# Reshaping a minibinder for a Caudoviricetes helix-turn-helix protein

The target is a helix-turn-helix DNA binding domain protein from unclassified Caudoviricetes.

Target sequence: MRAHTQTRRELNAAQRQVRVGVLAASGLTVGAIARELEVPAETVLDDLEAMEMIPPRPSGRPTAACGTPSAYYRHRRNGDEACQPCKAAVSQHQTEMRQRRAQRAEGIAS

Starting binder: DEEEEEKDEEIKKILEELRELIKEFWRLKQKFRRISSGSGEEKRRLLEEIIEIKKKIEKLMKELDKLQD

Co-folded model of the target and the binder:
Amino acid sequence: MRAHTQTRRELNAAQRQVRVGVLAASGLTVGAIARELEVPAETVLDDLEAMEMIPPRPSGRPTAACGTPSAYYRHRRNGDEACQPCKAAVSQHQTEMRQRRAQRAEGIAS
Amino acid sequence: DEEEEEKDEEIKKILEELRELIKEFWRLKQKFRRISSGSGEEKRRLLEEIIEIKKKIEKLMKELDKLQD
Repeated sequence: MRAHTQTRRELNAAQRQVRVGVLAASGLTVGAIARELEVPAETVLDDLEAMEMIPPRPSGRPTAACGTPSAYYRHRRNGDEACQPCKAAVSQHQTEMRQRRAQRAEGIAS
Repeated sequence: DEEEEEKDEEIKKILEELRELIKEFWRLKQKFRRISSGSGEEKRRLLEEIIEIKKKIEKLMKELDKLQD
């Protein structure tokens, strides 16, 4: 392992990770952190995972990221208020399911 | 060159401390949310500990900013 060159790159990544962790622990959403630091939301999620700030996965199932309906129900099980991305994802999913059911009913009846 | 290397070492040390404090801060917040009713004094003490750690994090973040200027 090259300590000299790798040290500079490790410091830059570590500093970003620390900033992500501070903002997340303060209550900012993944999207807000990504906007604040000008990095992709995927990078923010990777940093949070590296910091062990995402709950451990249930046995045999991967933990869904925030911004999905599965993560919404995870918040509810933990006794938490769901974050805004999770609330939006659930609302969008329910709207899509209603539209699909209505389209199926029309297709069958026609 | 030696000054730059010493500065980088100090930055690394501060970042390692911050990483541990942030993880502990997160762990304490999870514990705070799990404490059921009837433990108001314990919740209060835990909140004080959370605030203390947040202050340490903020102090180290400012120190880090000074080193990188």

Every structure and binding outcome here comes from computation, not from experiment.

## Round 1. Is any binding benefit predicted from the binder swaps Lys12→Trp and Leu18→Tyr?

None; the pair is a predicted liability. On the binder's first helix, Trp12 keeps lysine's contact with target Leu11 and adds Glu10, while Tyr18 extends from target Val18 to Val22. On the second helix, binder Ile57 gains target Val22 but Leu64 loses target Gln15. The bulky rings may shift the fit unfavorably. The starting design remains the baseline, the best so far.

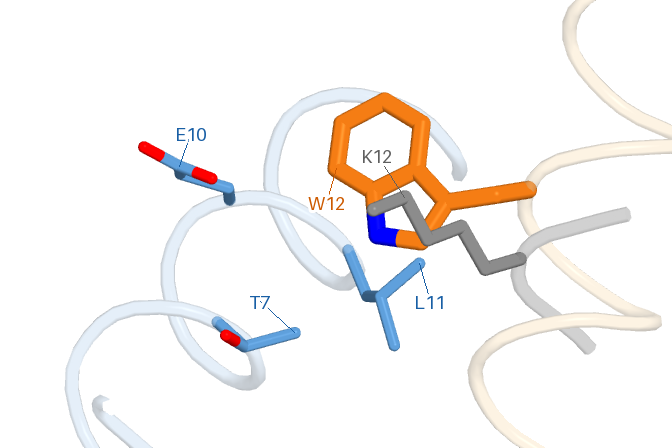
Lys12→Trp near target Thr7, Glu10 and Leu11, with the old side chain gray, the new one orange and target residues blue. In every panel, a dashed line is a polar contact in that particular model; the discussion ignores those that don't recur across predictions.

## Round 2. Is predicted binding lost with Asp8→Val and Trp26→Phe?

No, it's preserved. Val8 rests against target Leu11 as aspartate did, and Phe26 takes over tryptophan's contact with target Met53, suggesting that a smaller ring suffices. Binder Leu64 again loses target Gln15, at no evident cost. Neither swap is kept.

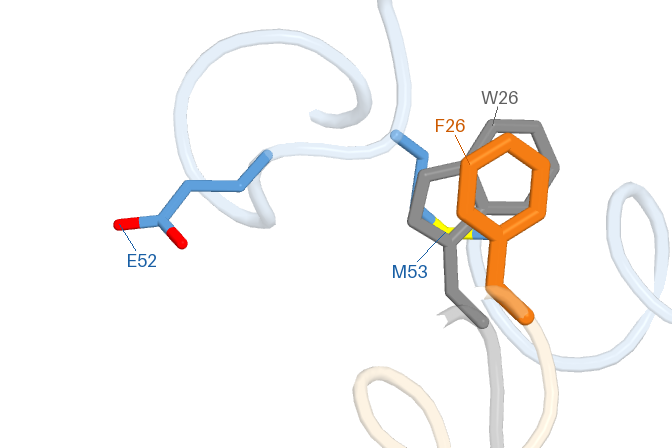
Trp26→Phe beside target Glu52 and Met53.

## Round 3. Is modelled complex formation favored or disfavored by Lys12→Met, Trp26→Phe and Met61→Phe?

Favored. Met12 adds target Ala14 to its Leu11 contact, and Phe26 reaches target Ala25 as well as Met53. On the second helix, Phe61 settles against target Val18 and Val22, which methionine only grazed. Covering these nonpolar residues plausibly outweighs losing the Leu64 contact with target Gln15 and the Asp65 salt bridge to target Arg19. Phe26 brought no gain in round 2, so the other swaps may matter more. All three enter the baseline.

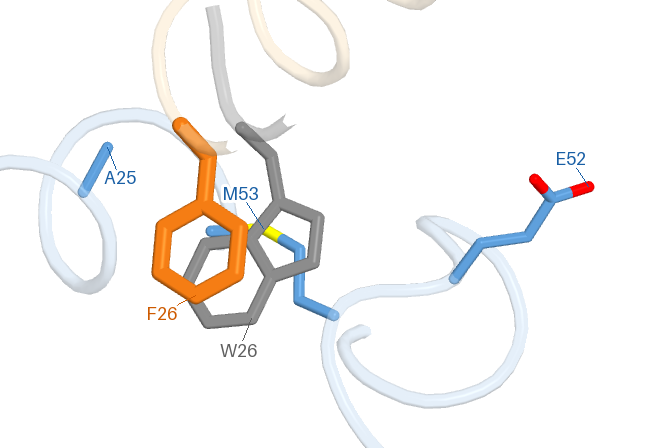
Trp26→Phe with target Ala25, Glu52 and Met53.

## Round 4. Do Leu18→Ile, Lys23→Leu and Phe61→Tyr offer any predicted binding benefit?

None; they are a large predicted liability. Ile18 still meets target Val18. Leu23 touches target Glu52 but gives up lysine's salt bridge to it and its contact with target Met51. Tyr61 keeps target Val22 and loses Val18, and binder Gln68 loses its hydrogen bond to target Gln15. The missing charge pair or a hydroxyl near nonpolar residues could be responsible. The baseline stands.

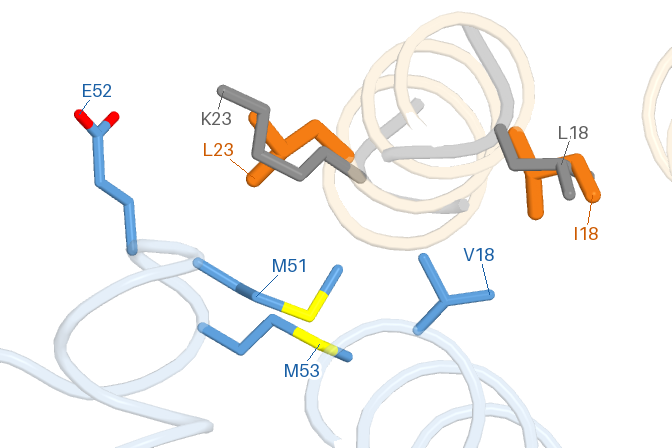
Lys23→Leu and Leu18→Ile with target Val18, Met51, Glu52 and Met53.

## Round 5. Is binding expected to be lost with Arg19→Met and Arg27→Phe?

No, a gain is expected. Arg19 met only target Met51, whereas Met19 also reaches Gln17 and Val18. Arg27 had no lasting contact, whereas Phe27 lies against target Glu52 and Met53. Nonpolar side chains probably suit these methionines better than arginine does. Binder Lys23 trades target Met51 for Met53, Ile22 loses target Val18, and Gln68 loses its hydrogen bond to target Gln15. Both swaps join the baseline.

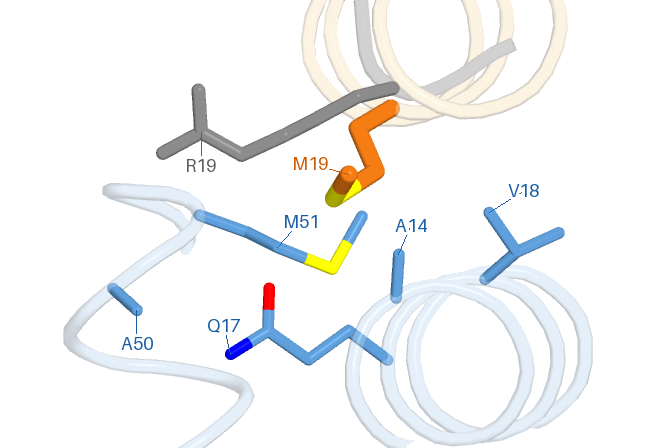
Arg19→Met among target Ala14, Gln17, Val18, Ala50 and Met51.

## Round 6. Do Asp1→Ser, Leu21→Asn and Glu63→Arg favor or disfavor the modelled complex?

They favor it. Position 1 is at the binder's tip, 21 on its first helix and 63 on its second. None holds a contact with the target before or after, so the contacts don't explain the gain. The binder becomes less negative, which may play a part. All three carry forward.

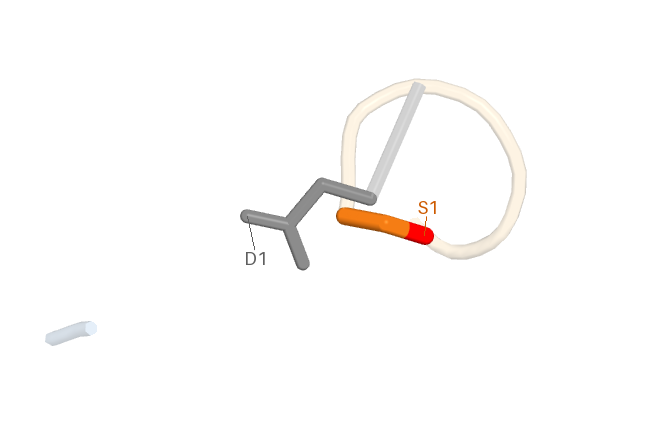
Asp1→Ser, with no target residue close enough to show.

## Round 7. Is there any computed binding benefit from Asp8→Glu, Leu15→Tyr and Lys23→Glu?

None; the computed penalty is large, and the binder cannot be placed reliably. In the baseline, Asp8 touches target Thr7 and Leu11 and forms a salt bridge with Arg8. Leu15 nestles against target Ala14, Gln15 and Val18, and Lys23 pairs with target Glu52. Glutamate at 23 would turn that attraction into repulsion, though the other swaps may share the blame. Nothing is kept.

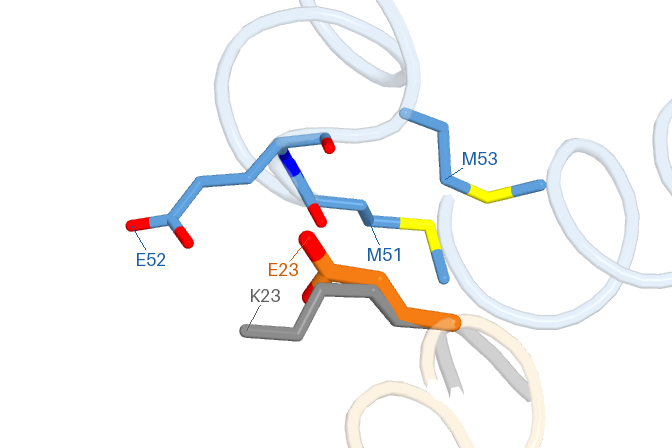
Lys23→Glu laid onto the baseline's pose, near target Met51, Glu52 and Met53.

## Round 8. Is modelled binding lost with Ile22→Val and Phe25→Leu?

No, it's preserved. Valine keeps isoleucine's contacts with target Gly21, Val22 and Met51, and leucine replaces the ring against target Ala25. Both positions appear to accept a somewhat smaller hydrophobic side chain. The baseline is unchanged.

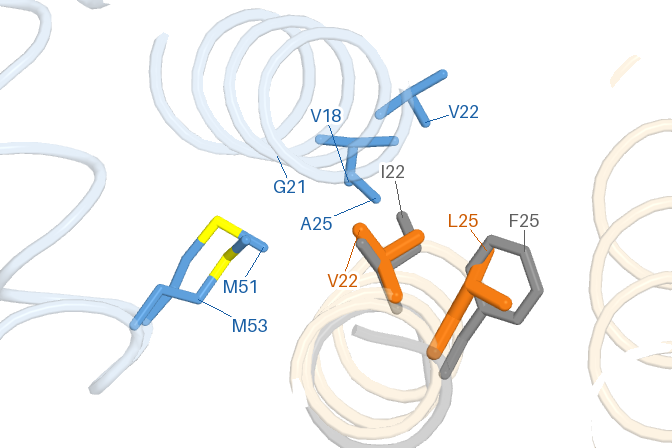
Ile22→Val and Phe25→Leu with target Gly21, Val22, Ala25 and Met51.

## Round 9. Is predicted complex formation favored or disfavored by Leu15→Tyr, Phe26→Ser and Phe27→Trp?

Disfavored. Tyr15 keeps leucine's partners and adds target Leu11. Ser26 holds target Met53 but loses Ala25. Trp27 leaves target Met53 for Glu52, hydrogen bonding to its backbone. Binder Ile22 gains target Met53 and Lys23 gains target Met51, yet these additions may not replace the cover given by both phenylalanines. Since this variant does dock, Tyr15 alone probably doesn't explain round 7. The baseline holds.

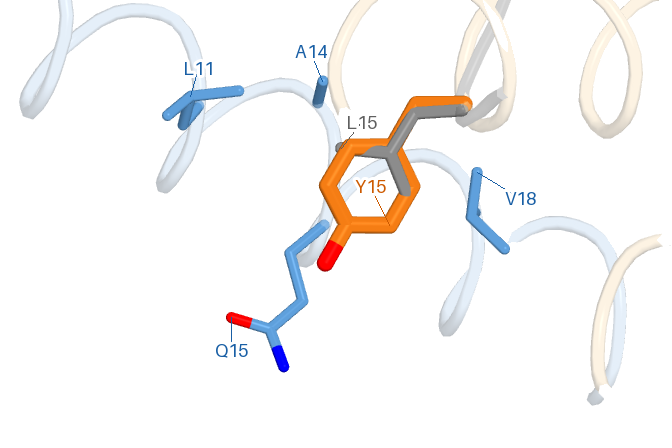
Leu15→Tyr with target Leu11, Ala14, Gln15 and Val18.

## Round 10. Is any binding benefit expected from Ile53→Thr and Gln68→Lys?

No predicted benefit, and no harm. Both lie on the binder's second helix. Position 53 has no lasting target contact either way, and Lys68 only brushes target Gln15, as glutamine did. These positions seem peripheral, and neither swap is adopted.

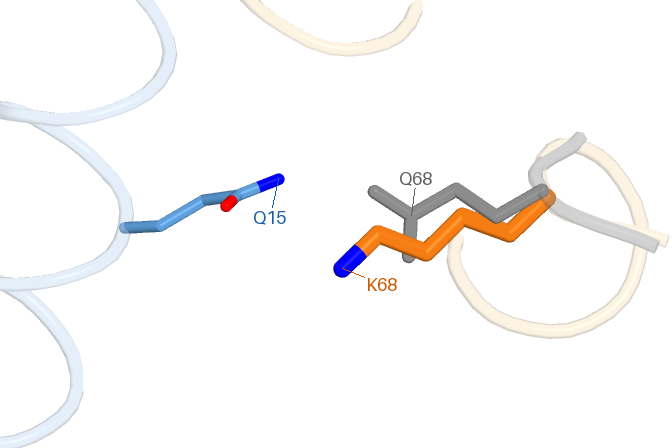
Gln68→Lys near target Gln15.

## Round 11. Is computed binding lost with Asp8→Asn and Phe25→His?

No, it's preserved. Asn8 stays against target Leu11 but loses Thr7 and the salt bridge to Arg8. The more polar His25 only skims target Ala25. Salt bridges at an exposed edge compete with water and often contribute little, which may be true here. The baseline stays.

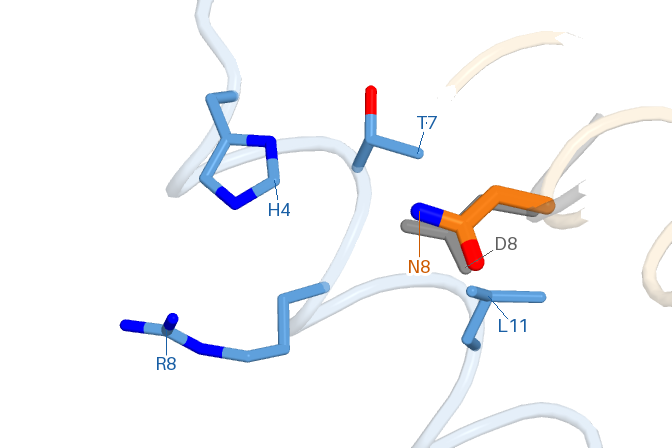
Asp8→Asn with target His4, Thr7, Arg8 and Leu11.

## Round 12. Is modelled complex formation favored or disfavored by Ile11→Gln and Phe25→Ile?

Neither; it is essentially unaffected. Binder Gln11 loosens the contact with target Leu11, and Ile25 loosens the one with target Ala25, while binder Ile22 picks up target Met53. Close packing seems optional at both swapped positions. Neither swap carries forward.

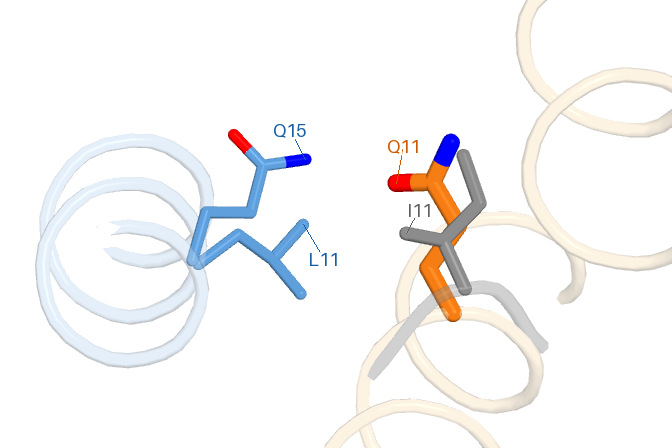
Ile11→Gln near target Leu11 and Gln15.

## Round 13. Do Leu15→Met, Phe25→Ser and Phe26→Leu bring any predicted binding benefit?

None; they are a large predicted liability. Met15 keeps leucine's contacts with target Ala14, Gln15 and Val18. Ser25 and Leu26 both lose target Ala25, though Leu26 retains Met53. Binder Phe27 loses target Met53 as Ile22 gains it. Position 25 tolerated earlier swaps while Phe26 was present, so uncovering target Ala25 from both positions may be the problem. Met15 cannot be cleared, however. The baseline remains.

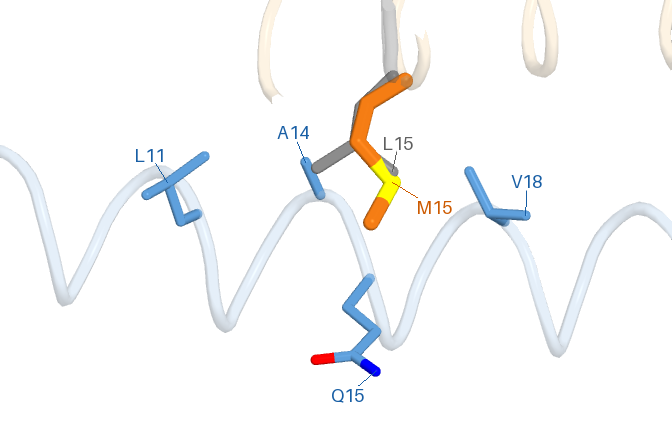
Leu15→Met with target Leu11, Ala14, Gln15 and Val18.

## Round 14. Is predicted binding lost with Glu4→Asn and Asp8→Gln?

No, it holds. Asn4 drops glutamate's faint contact with target His4. Gln8 only grazes target Thr7 and Leu11 and makes no salt bridge, while binder Ile22 gains target Met53. As in round 11, this end of the first helix appears not to need its negative charge. The baseline is retained.

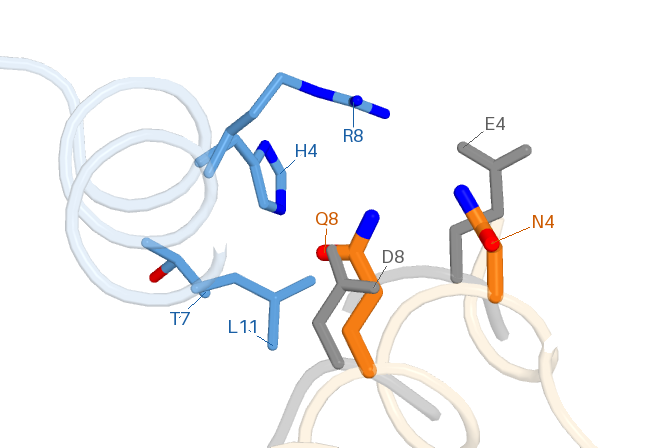
Asp8→Gln and Glu4→Asn with target His4, Thr7, Arg8 and Leu11.

## Round 15. Do Asp8→Glu and Leu15→Gln favor or disfavor the predicted complex?

They strongly disfavor it, and no trustworthy bound arrangement emerges. Position 8 has accepted valine, asparagine and glutamine, so suspicion falls on Gln15, whose polar amide would replace leucine against nonpolar target Ala14 and Val18. Still, Glu8 also appeared in round 7 and is never tested alone. Both swaps are dropped.

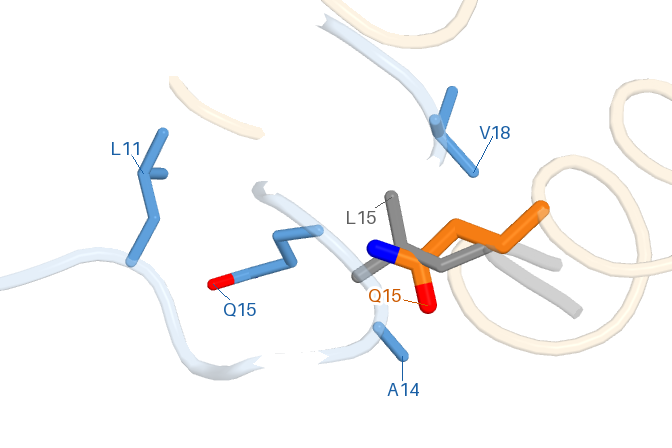
Leu15→Gln with target Leu11, Ala14, Gln15 and Val18.

## Round 16. Is any binding benefit modelled for Leu18→Lys, Met19→Ile and Phe27→Tyr?

None; the modelled penalty is large, and the binder's placement becomes uncertain. Lysine would put a charge where leucine meets target Val18. Branched isoleucine may lack methionine's reach to target Gln17 and Met51, and tyrosine adds a hydroxyl to the ring beside target Met53. Without a reliable structure, these remain possibilities. The baseline stands.

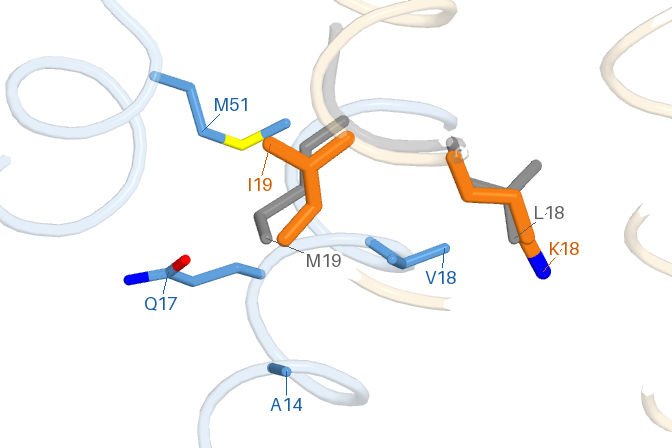
Met19→Ile and Leu18→Lys with target Ala14, Gln17, Val18 and Met51.

## Round 17. Is binding expected to be lost with Met19→Tyr and Phe27→Arg?

Yes, predicted binding declines. Tyr19 keeps target Met51 but loses Gln17. Arginine, back at 27, again holds no contact, giving up target Met53. Binder Met12 also loses target Ala14, and Lys23 no longer lies closely against target Glu52 and Met53. This supports the nonpolar pairing from round 5 without separating its members. Neither swap is kept.

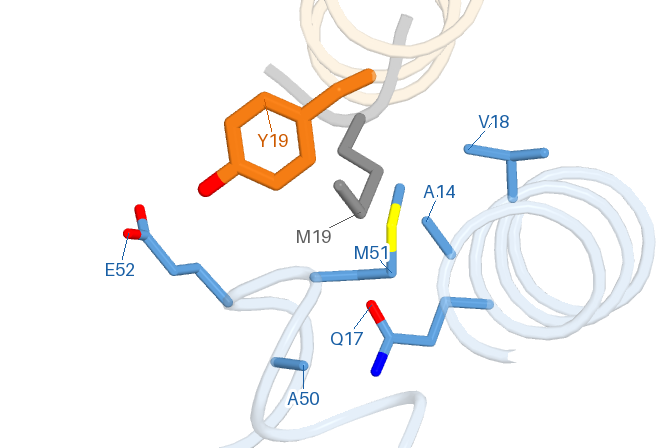
Met19→Tyr among target Ala14, Gln17, Val18, Met51 and Glu52.

## Round 18. Is computed complex formation favored or disfavored by Ile22→Ala, Phe27→Asp and Leu46→Val?

Strongly disfavored. Ala22 only brushes target Gly21, Val22 and Met51, where isoleucine fitted closely. Asp27 loses target Met53 and brings negative charge near Glu52. Position 46, on the second helix, stays off the interface. Binder Lys23 loses its salt bridge and Met12 loses target Ala14. New contacts from binder Phe25, Phe26 and Ile57 to target Ser26, Pro55 and Val22, respectively, don't compensate. A cavity at 22 and repulsion at 27 are plausible causes. The baseline is unchanged.

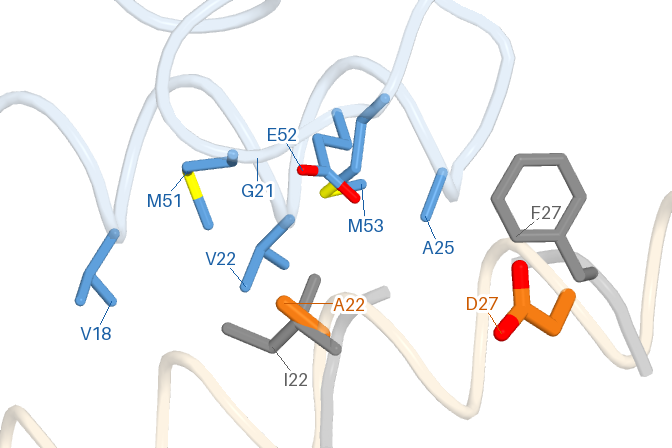
Ile22→Ala and Phe27→Asp with target Gly21, Val22, Met51, Glu52 and Met53.

## What does this target want from a binder?

The best design is the one from round 6, which also carries the swaps of rounds 3 and 5. It is predicted to bind far better than the start, with a confidently modelled interface.

Final binder: SEEEEEKDEEIMKILEELMENIKEFFFLKQKFRRISSGSGEEKRRLLEEIIEIKKKIEKLFKRLDKLQD

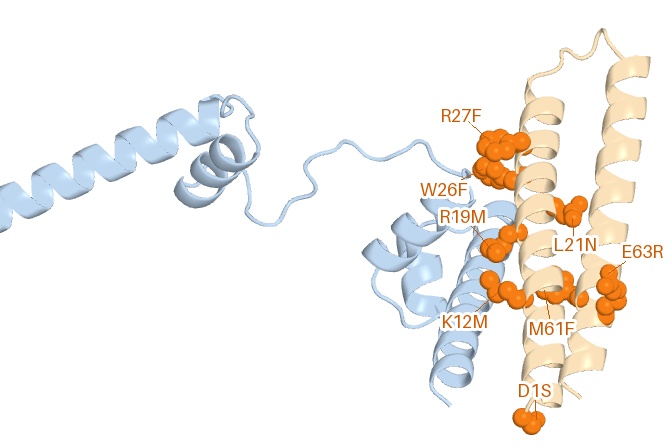
The whole final complex, with the target pale blue, the binder pale orange and side chains changed from the start as orange spheres.

The predictions favor a hydrophobic stripe along the target helix running from Leu11 to Ala25. Binder Met12, Leu15, Leu18 and Ile22 supply it, helped by Phe61 from the second helix, while Lys29 hydrogen bonds to the backbone of target Ala25. Valine appears adequate at 22.

Around target Met51, Glu52 and Met53, the predictions favor flexible, nonpolar Met19, phenylalanines at 26 and 27, and a positive Lys23 to pair with the glutamate. Binder positions 4, 11, 53 and 68 look permissive, as do 8, except perhaps for glutamate, and 25, provided Phe26 remains and the side chain is not tiny.

The predictions argue against polar or charged replacements at binder positions 15, 18 and 27, alanine at 22, removing the positive charge at 23, and shrinking 25 and 26 together. Larger rings can add contacts and still fare worse. Because every round combines swaps, these preferences are inferred from patterns across variants.